Interviewer: Which surface of the target does the binder cover?

Designer: The target is a TumE family toxin-antitoxin protein from Thiothrix lacustris. The binder, a nanobody, covers part of a helix and the neighbouring strands and loops, where hydrophobic and charged side chains mix.

Interviewer: The target sequence is: MAYNTMMKAKKLLDSKHAFDDGAIQQLVIWDLPKPVFGSQHHYKYSLYYGKNGERIVGYDNERGKGDHKHIHGQEYPYTFSGLDVLVRDFLDDVKRVKHER

The starting nanobody, numbered sequentially along its chain, is: QVQLVESGGGVVQTGDSLMLSCTVSGHTSSIKAMGWFRQTPRKQREFVAAILPLSGLPIYGNSVKGRFTVSRDNAKNMVYLRMNSLKPEDTAVYFCAVPLNSGGFRMSPSSFLYWGQGTQVTVSS

Predicted structure:
């Protein structure tokens, strides 16, 4: 496809990490040629941290819901301020929940 | 103003490794991300890799994932690209680049403001 690569979705990140305590962290981010319905930007993402099949921290903008996050099963709106801020915010929430007792 | 200088290019054989360096100078206090692009004569600049400064997360283009590693030395304002398992298809001019703004990273060349002059990498079969 040498002549028209500008219209194709590009996967920026697809990583999965398993922690010693059984937690899973998975980051999937796509750069889209057009915004996802419900978002004012060109990224489609699903950032996940969970244990024993339970999502503890989640950030996503799928299913037409716009940018939102999940902390301990509660859903909150999320204001997207760029990819680097998104990933930082997710990792900060993961760090916070790891230190909860 | 920001200036970018790439180094480390050269001629290598299929399967070899190379490491490229990019030195950033000038008004560098606000630089938030640095990335690598490459270009062959008949194509647009293709995104290769970048590192997100707040998260520290590396991002790779599909064609180089698993073979290339990007890293950054914040103290020296340098970014590196280690290229392993090189193929003839990796032959290109490689450019270091800094984005237009710190909040809006895209894999598109139009999102990048400052560019180096490029360094040639040639991979022979």

What kind of evidence is there?

Designer: All structures and binding outcomes here are computer predictions, not measurements. Each mutant is built on the best design so far and compared with it.

Interviewer: What comes of changing the binder's Leu54 to Gln in CDR2, with Gly103 to Glu and Phe105 to Tyr in CDR3?

Designer: That is predicted to impair binding. Originally, Leu54 rests against target Asp84 and hydrogen-bonds to it through the backbone, Gly103 grazes target Ser81 and Gly82, and Phe105 lies against target Leu83. The mutant has no reliable placement, so the cause is unclear.

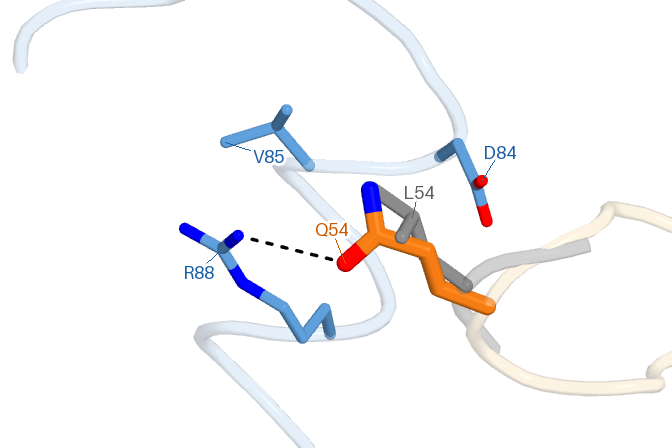
Leu54 to Gln, with the old side chain gray, the new one orange, and target Asp84, Val85 and Arg88 blue. Here and below, any dashes link polar atoms that lie close in one sampled model; only those that persist from model to model count as bonds in the text.

Interviewer: And Ser55 to Val, Ile59 to Tyr and Met107 to Ile?

Designer: A predicted loss. Ser55 hydrogen-bonds to target Asp84, while Ile59 and Met107 sit against target Leu12. Valine lacks serine's hydroxyl, which may matter, but the new contacts are uncertain.

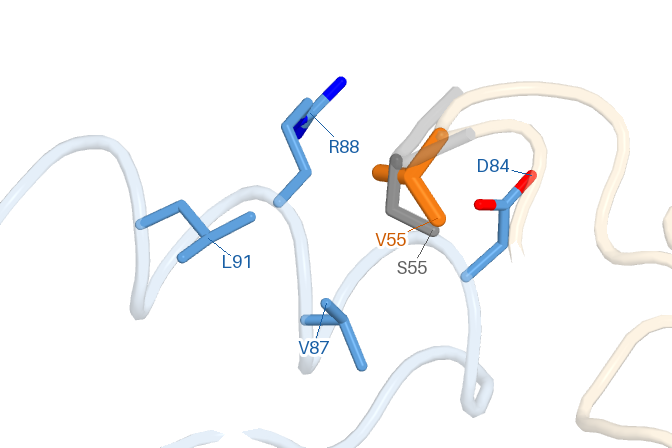
Ser55 to Val, with target Asp84, Val87, Arg88 and Leu91.

Interviewer: What about Leu54 to Arg, Ser55 to Tyr and Arg106 to Thr?

Designer: They are predicted to destabilize the complex. Threonine cannot keep Arg106's salt bridge to target Asp31, and the larger CDR2 residues might crowd the target helix, though no dependable structure shows this.

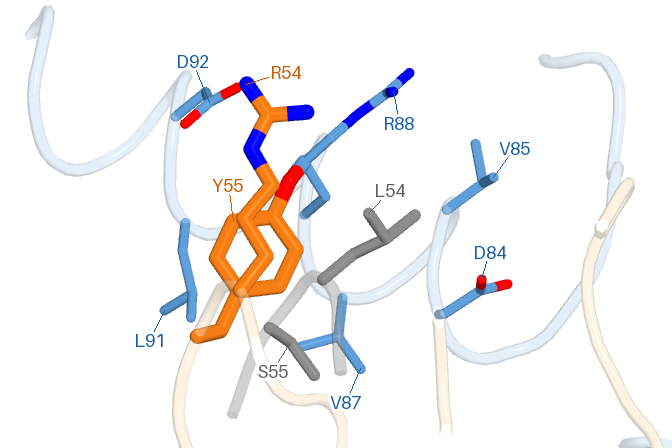
Ser55 to Tyr and Leu54 to Arg, with target Asp84, Val87 and Arg88.

Interviewer: How do Pro58 to Tyr, Gly103 to Leu and Arg106 to Ser fare?

Designer: They come out behind in the prediction, with no settled arrangement. Pro58 and Gly103 only skim the target, whereas Arg106 engages its Asp31, His42 and Tyr43, so losing the arginine is a plausible cause.

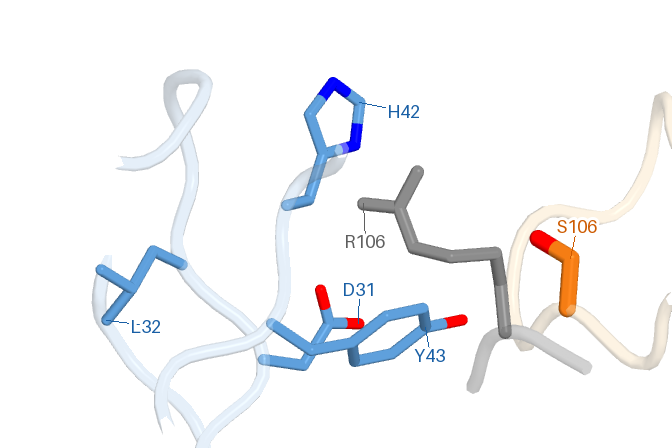
Arg106 to Ser, with target Asp31, Leu32, His42 and Tyr43.

Interviewer: And Phe105 to Ser alone?

Designer: Predicted binding is about unchanged, and the mutation is not kept. Serine retains the backbone hydrogen bond to target Tyr43 but gives up the packing against target Leu83, and binder Arg106 loses its own backbone bond to Tyr43. The aromatic ring appears dispensable.

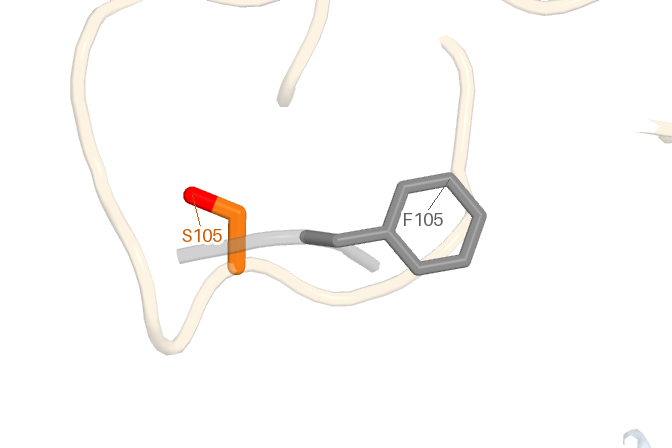
Phe105 to Ser, with the old binder laid onto the new pose and no target residue near enough to draw.

Interviewer: What follows from Ser55 to Phe, Leu57 to Trp and Phe105 to Ile?

Designer: A predicted loss. Ser55 and Leu57 both lean on target Val87, and Leu57 also meets target Leu13. Large rings may not fit there, although the mutant's position is unresolved.

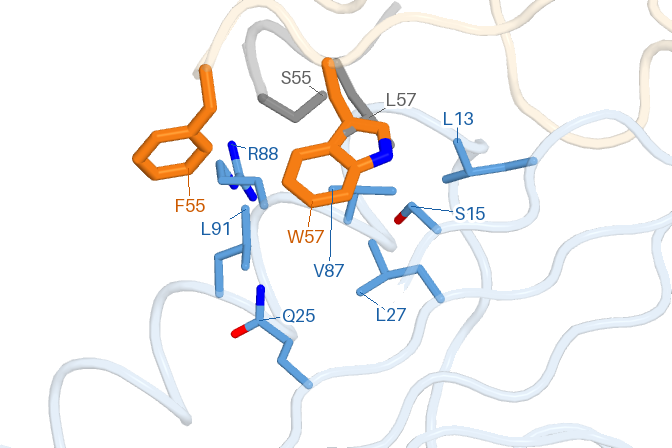
Ser55 to Phe and Leu57 to Trp, with target Leu13, Val87, Arg88 and Leu91.

Interviewer: Within CDR3, what about Gly104 to Ile, Phe105 to Tyr and Arg106 to Ile?

Designer: This mutant is predicted to impair binding. Gly104 has no lasting contact to lose, but replacing Arg106 again removes the charge that pairs with target Asp31. Without a trustworthy structure, that remains only a possible reason.

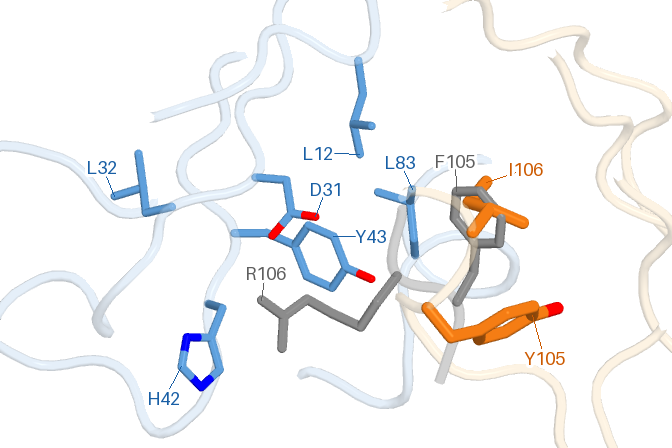
Arg106 to Ile and Phe105 to Tyr, laid onto the earlier pose, with target Asp31, His42, Tyr43 and Leu83.

Interviewer: And Ser55 to Gly, Pro58 to Gln and Phe105 to Lys?

Designer: The prediction puts them behind and leaves the new interface undefined. Glycine removes the hydroxyl that bonds to target Asp84, and adding a glycine while removing a proline could loosen CDR2.

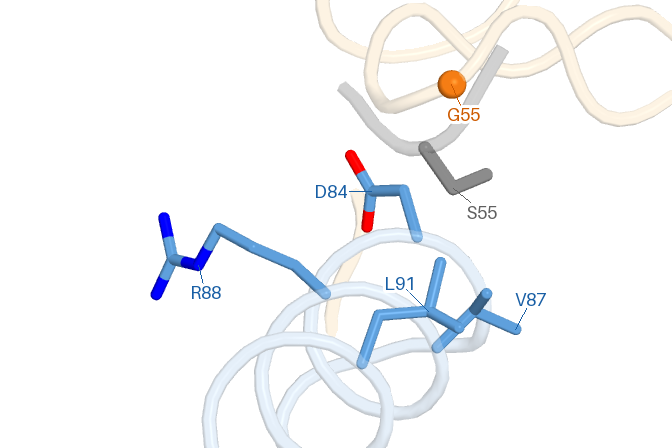
Ser55 to Gly, with target Asp84, Val87, Arg88 and Leu91.

Interviewer: What does Ile59 to Val do by itself?

Designer: It is predicted to destabilize the complex. Ile59 sits against Leu12 on a target strand, and with valine, just one carbon smaller, the binder is no longer placed reliably. That hydrophobic contact may need isoleucine's reach.

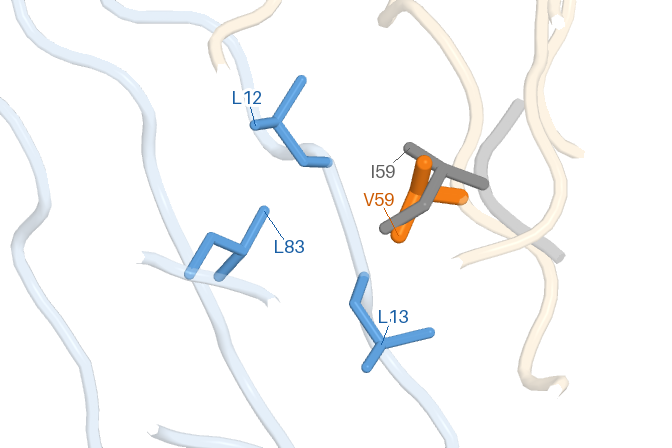
Ile59 to Val, with target Leu12, Leu13 and Leu83.

Interviewer: How about Gly103 to Glu, Ser108 to Glu and Ser111 to Thr?

Designer: A predicted gain, making this the best design so far. Ser108 has no steady partner, but Glu108 forms a salt bridge with target Lys10. Glu103 and Thr111 make no lasting contact, and binder Lys65 loses its hydrogen bond to the backbone of target Asp14. The new charge pair could explain the gain, but no mutant isolates it.

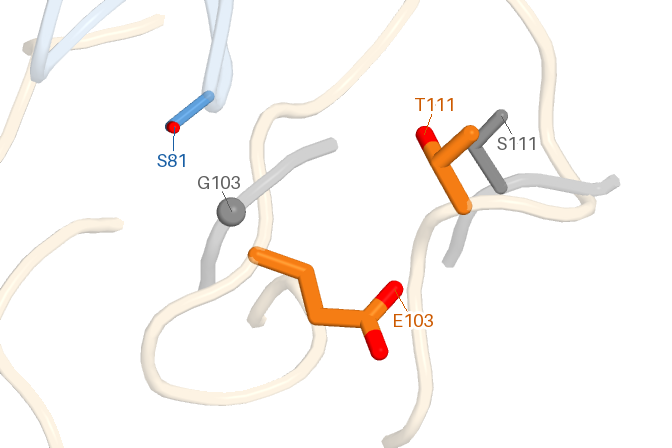
Gly103 to Glu and Ser111 to Thr, with target Ser81.

Interviewer: On that background, what about Pro53 to Ile, Phe105 to Met and Arg106 to Phe?

Designer: They come out far behind in the prediction. Here Arg106 pairs with target Asp31 and hydrogen-bonds to the target's His42 and Leu32 backbone. A phenylalanine side chain can do neither, which may contribute, though the mutant's geometry is uncertain.

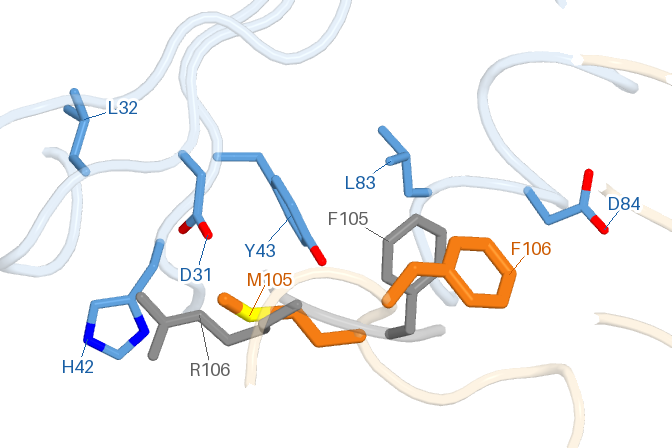
Arg106 to Phe and Phe105 to Met, laid onto the earlier pose, with target Asp31, Leu32, His42 and Tyr43.

Interviewer: And Leu54 to Met?

Designer: It is predicted to impair binding. Leu54 lies against target Asp84, and methionine yields no convincing fit. Both are hydrophobic, so leucine's branched, less flexible shape may be what counts.

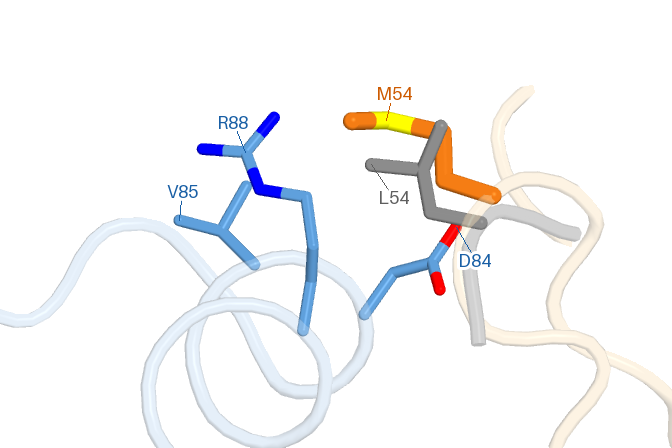
Leu54 to Met, with target Asp84, Val85 and Arg88.

Interviewer: Next door, what about Pro53 to His?

Designer: The prediction is about level, so proline stays. Pro53 only brushes target Asp84. His53 makes a backbone hydrogen bond to it, but binder Ser55 loses a hydrogen bond to the same residue, so the changes may cancel.

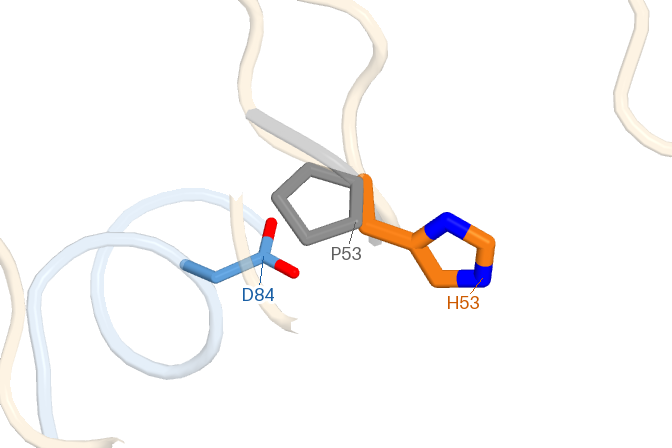
Pro53 to His, with target Asp84.

Interviewer: And Pro58 to Glu, also in CDR2?

Designer: That is predicted to improve binding, and it is carried forward. Proline and glutamate alike make only glancing contact with target Leu13, so the contacts don't explain the gain.

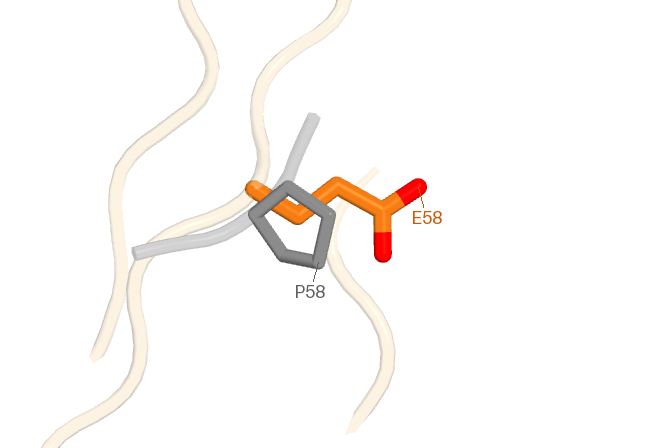
Pro58 to Glu, with no target residue near enough to draw.

Interviewer: What comes of Leu52 to Arg, Leu57 to Ala and Gly104 to Phe?

Designer: A large predicted loss. Leu52 covers target Leu83 and Asp84, and Leu57 covers target Leu13, Leu83 and Val87. Adding a charge and shortening a side chain could spoil this mostly hydrophobic patch, but the new contacts cannot be assigned.

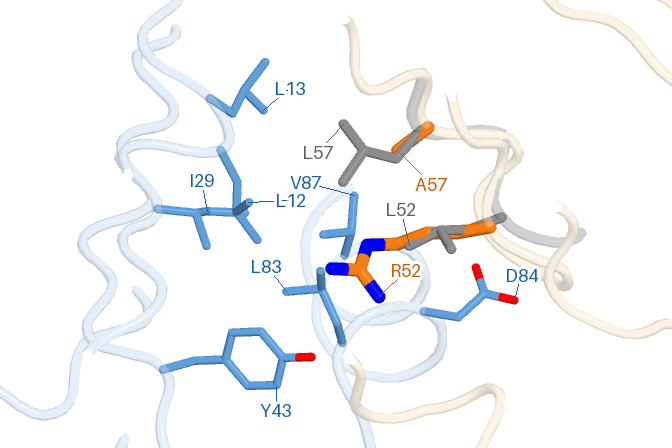
Leu57 to Ala and Leu52 to Arg, laid onto the earlier pose, with target Leu13, Leu83, Asp84 and Val87.

Interviewer: How does Pro53 to Leu fare?

Designer: It is predicted to destabilize the complex greatly. Leucine, like proline, merely grazes target Asp84, so the contacts offer no explanation.

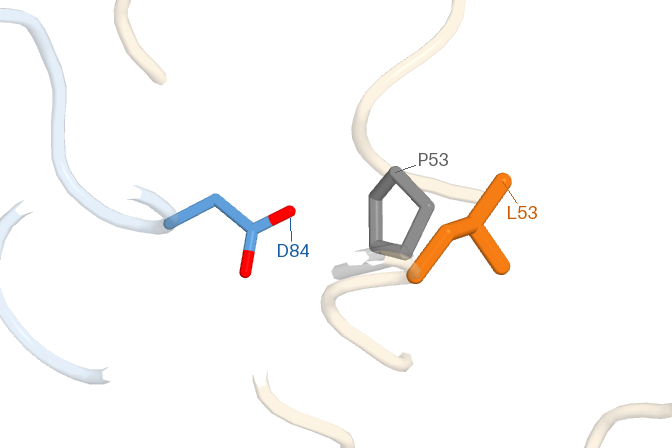
Pro53 to Leu, with target Asp84.

Interviewer: And Gly56 to Arg, Ile59 to Asn and Gly104 to Ala?

Designer: They fall far behind in the prediction, with no clear binding position. Polar asparagine is probably a poor substitute for Ile59 against target Leu12. Gly56 scarcely meets target Asp84, but replacing either glycine might alter a loop's shape.

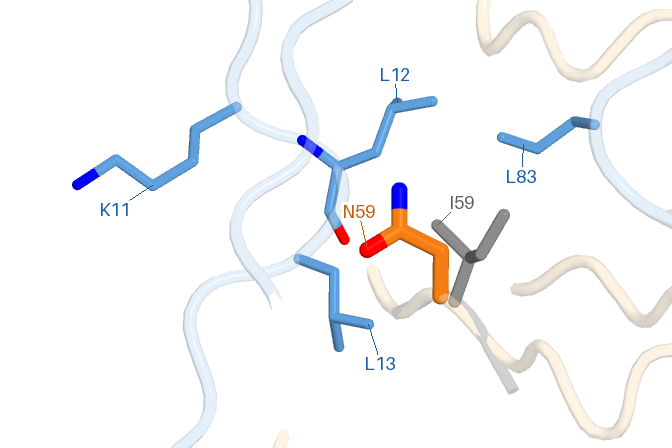
Ile59 to Asn, laid onto the earlier pose, with target Lys11, Leu12, Leu13 and Leu83.

Interviewer: What about Pro53 to Leu, Pro99 to Ala and Gly104 to Asp?

Designer: Together they are predicted to stabilize the complex greatly, and all three are kept. Unlike glycine, Asp104 hydrogen-bonds to target His42, a suitable partner for a carboxylate. Leu53 still only grazes target Asp84, and position 99 has no steady contact before or after. Elsewhere, binder Leu54 gains packing against target Val85, and binder Ser102 now touches and hydrogen-bonds to target Asp84, while Arg106 loses its bond to the target's Leu32 backbone.

Since Pro53 to Leu alone is a large predicted loss, the other mutations seem to outweigh or alter its effect, perhaps by resettling the loops.

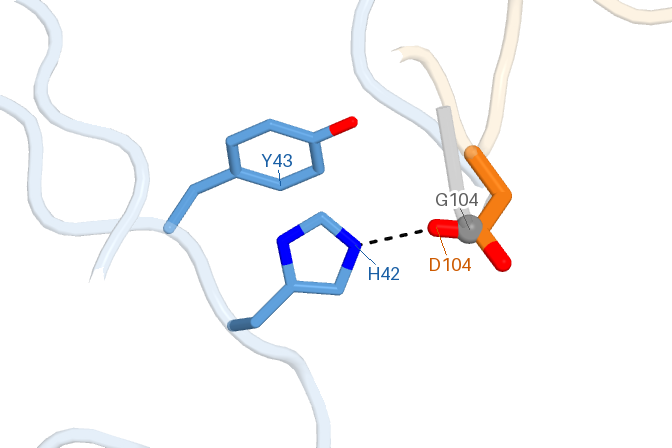
Gly104 to Asp, with target His42 and Tyr43.

Interviewer: And Gly56 to Asn, Ile59 to Val and Phe105 to Pro?

Designer: They are predicted to impair binding severely. Phe105's backbone hydrogen-bonds to target Tyr43, and proline, which restricts the backbone and has no amide hydrogen, could disrupt that. Valine also shortens the side chain facing target Leu12, already a predicted loss alone. No reliable structure separates these effects.

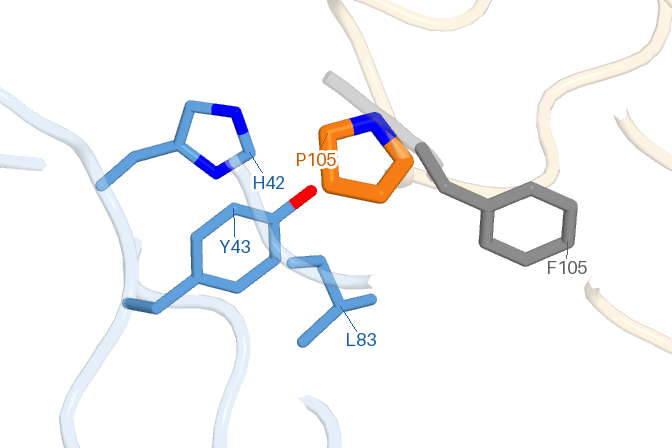
Phe105 to Pro, laid onto the earlier pose, with target His42, Tyr43 and Leu83.

Interviewer: Which design is best overall?

Designer: The one carrying Pro53 to Leu, Pro58 to Glu, Pro99 to Ala, Gly103 to Glu, Gly104 to Asp, Ser108 to Glu and Ser111 to Thr. It comes out far ahead of the start in the prediction, with a confidently modelled interface.

Its sequence is: QVQLVESGGGVVQTGDSLMLSCTVSGHTSSIKAMGWFRQTPRKQREFVAAILLLSGLEIYGNSVKGRFTVSRDNAKNMVYLRMNSLKPEDTAVYFCAVALNSEDFRMEPSTFLYWGQGTQVTVSS

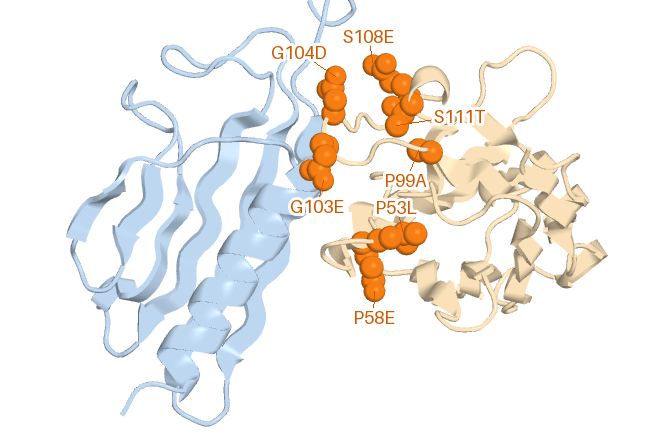
The whole final complex, with the target pale blue, the binder pale orange and side chains that differ from the start as orange spheres.

Interviewer: So what does this target want from a binder?

Designer: In CDR2, the predictions favor closely fitting aliphatic side chains: Leu52 on target Leu83, Leu57 on target Leu13 and Val87, Ile59 on target Leu12, and Leu54 along target Asp84, Val85 and Arg88. Met107 in CDR3 adds packing against target Lys10 and Leu12.

They also favor hydrogen bonds around target Asp84, from the binder's Leu54 backbone and the small, polar Ser55 and Ser102. In the final model, binder Glu103 bonds to the target backbone from Leu83 to Val85, despite sitting near the like charge of Asp84.

Further along CDR3, the favored design has Asp104 at target His42 and Arg106 paired with target Asp31, while position 105 seems to need its backbone bond to target Tyr43 more than its ring. Glu108 arrives with a predicted gain, though its salt bridge is not among the final contacts, and Glu58 is favored for no evident reason.

The predictions argue against shortening Ile59 or swapping Leu54 for methionine. Every mutant replacing Ser55, Leu57 or Arg106 also falls behind, although always alongside other mutations. On that evidence, they favor keeping the small hydroxyl, the aliphatic packing and the positive charge where they are.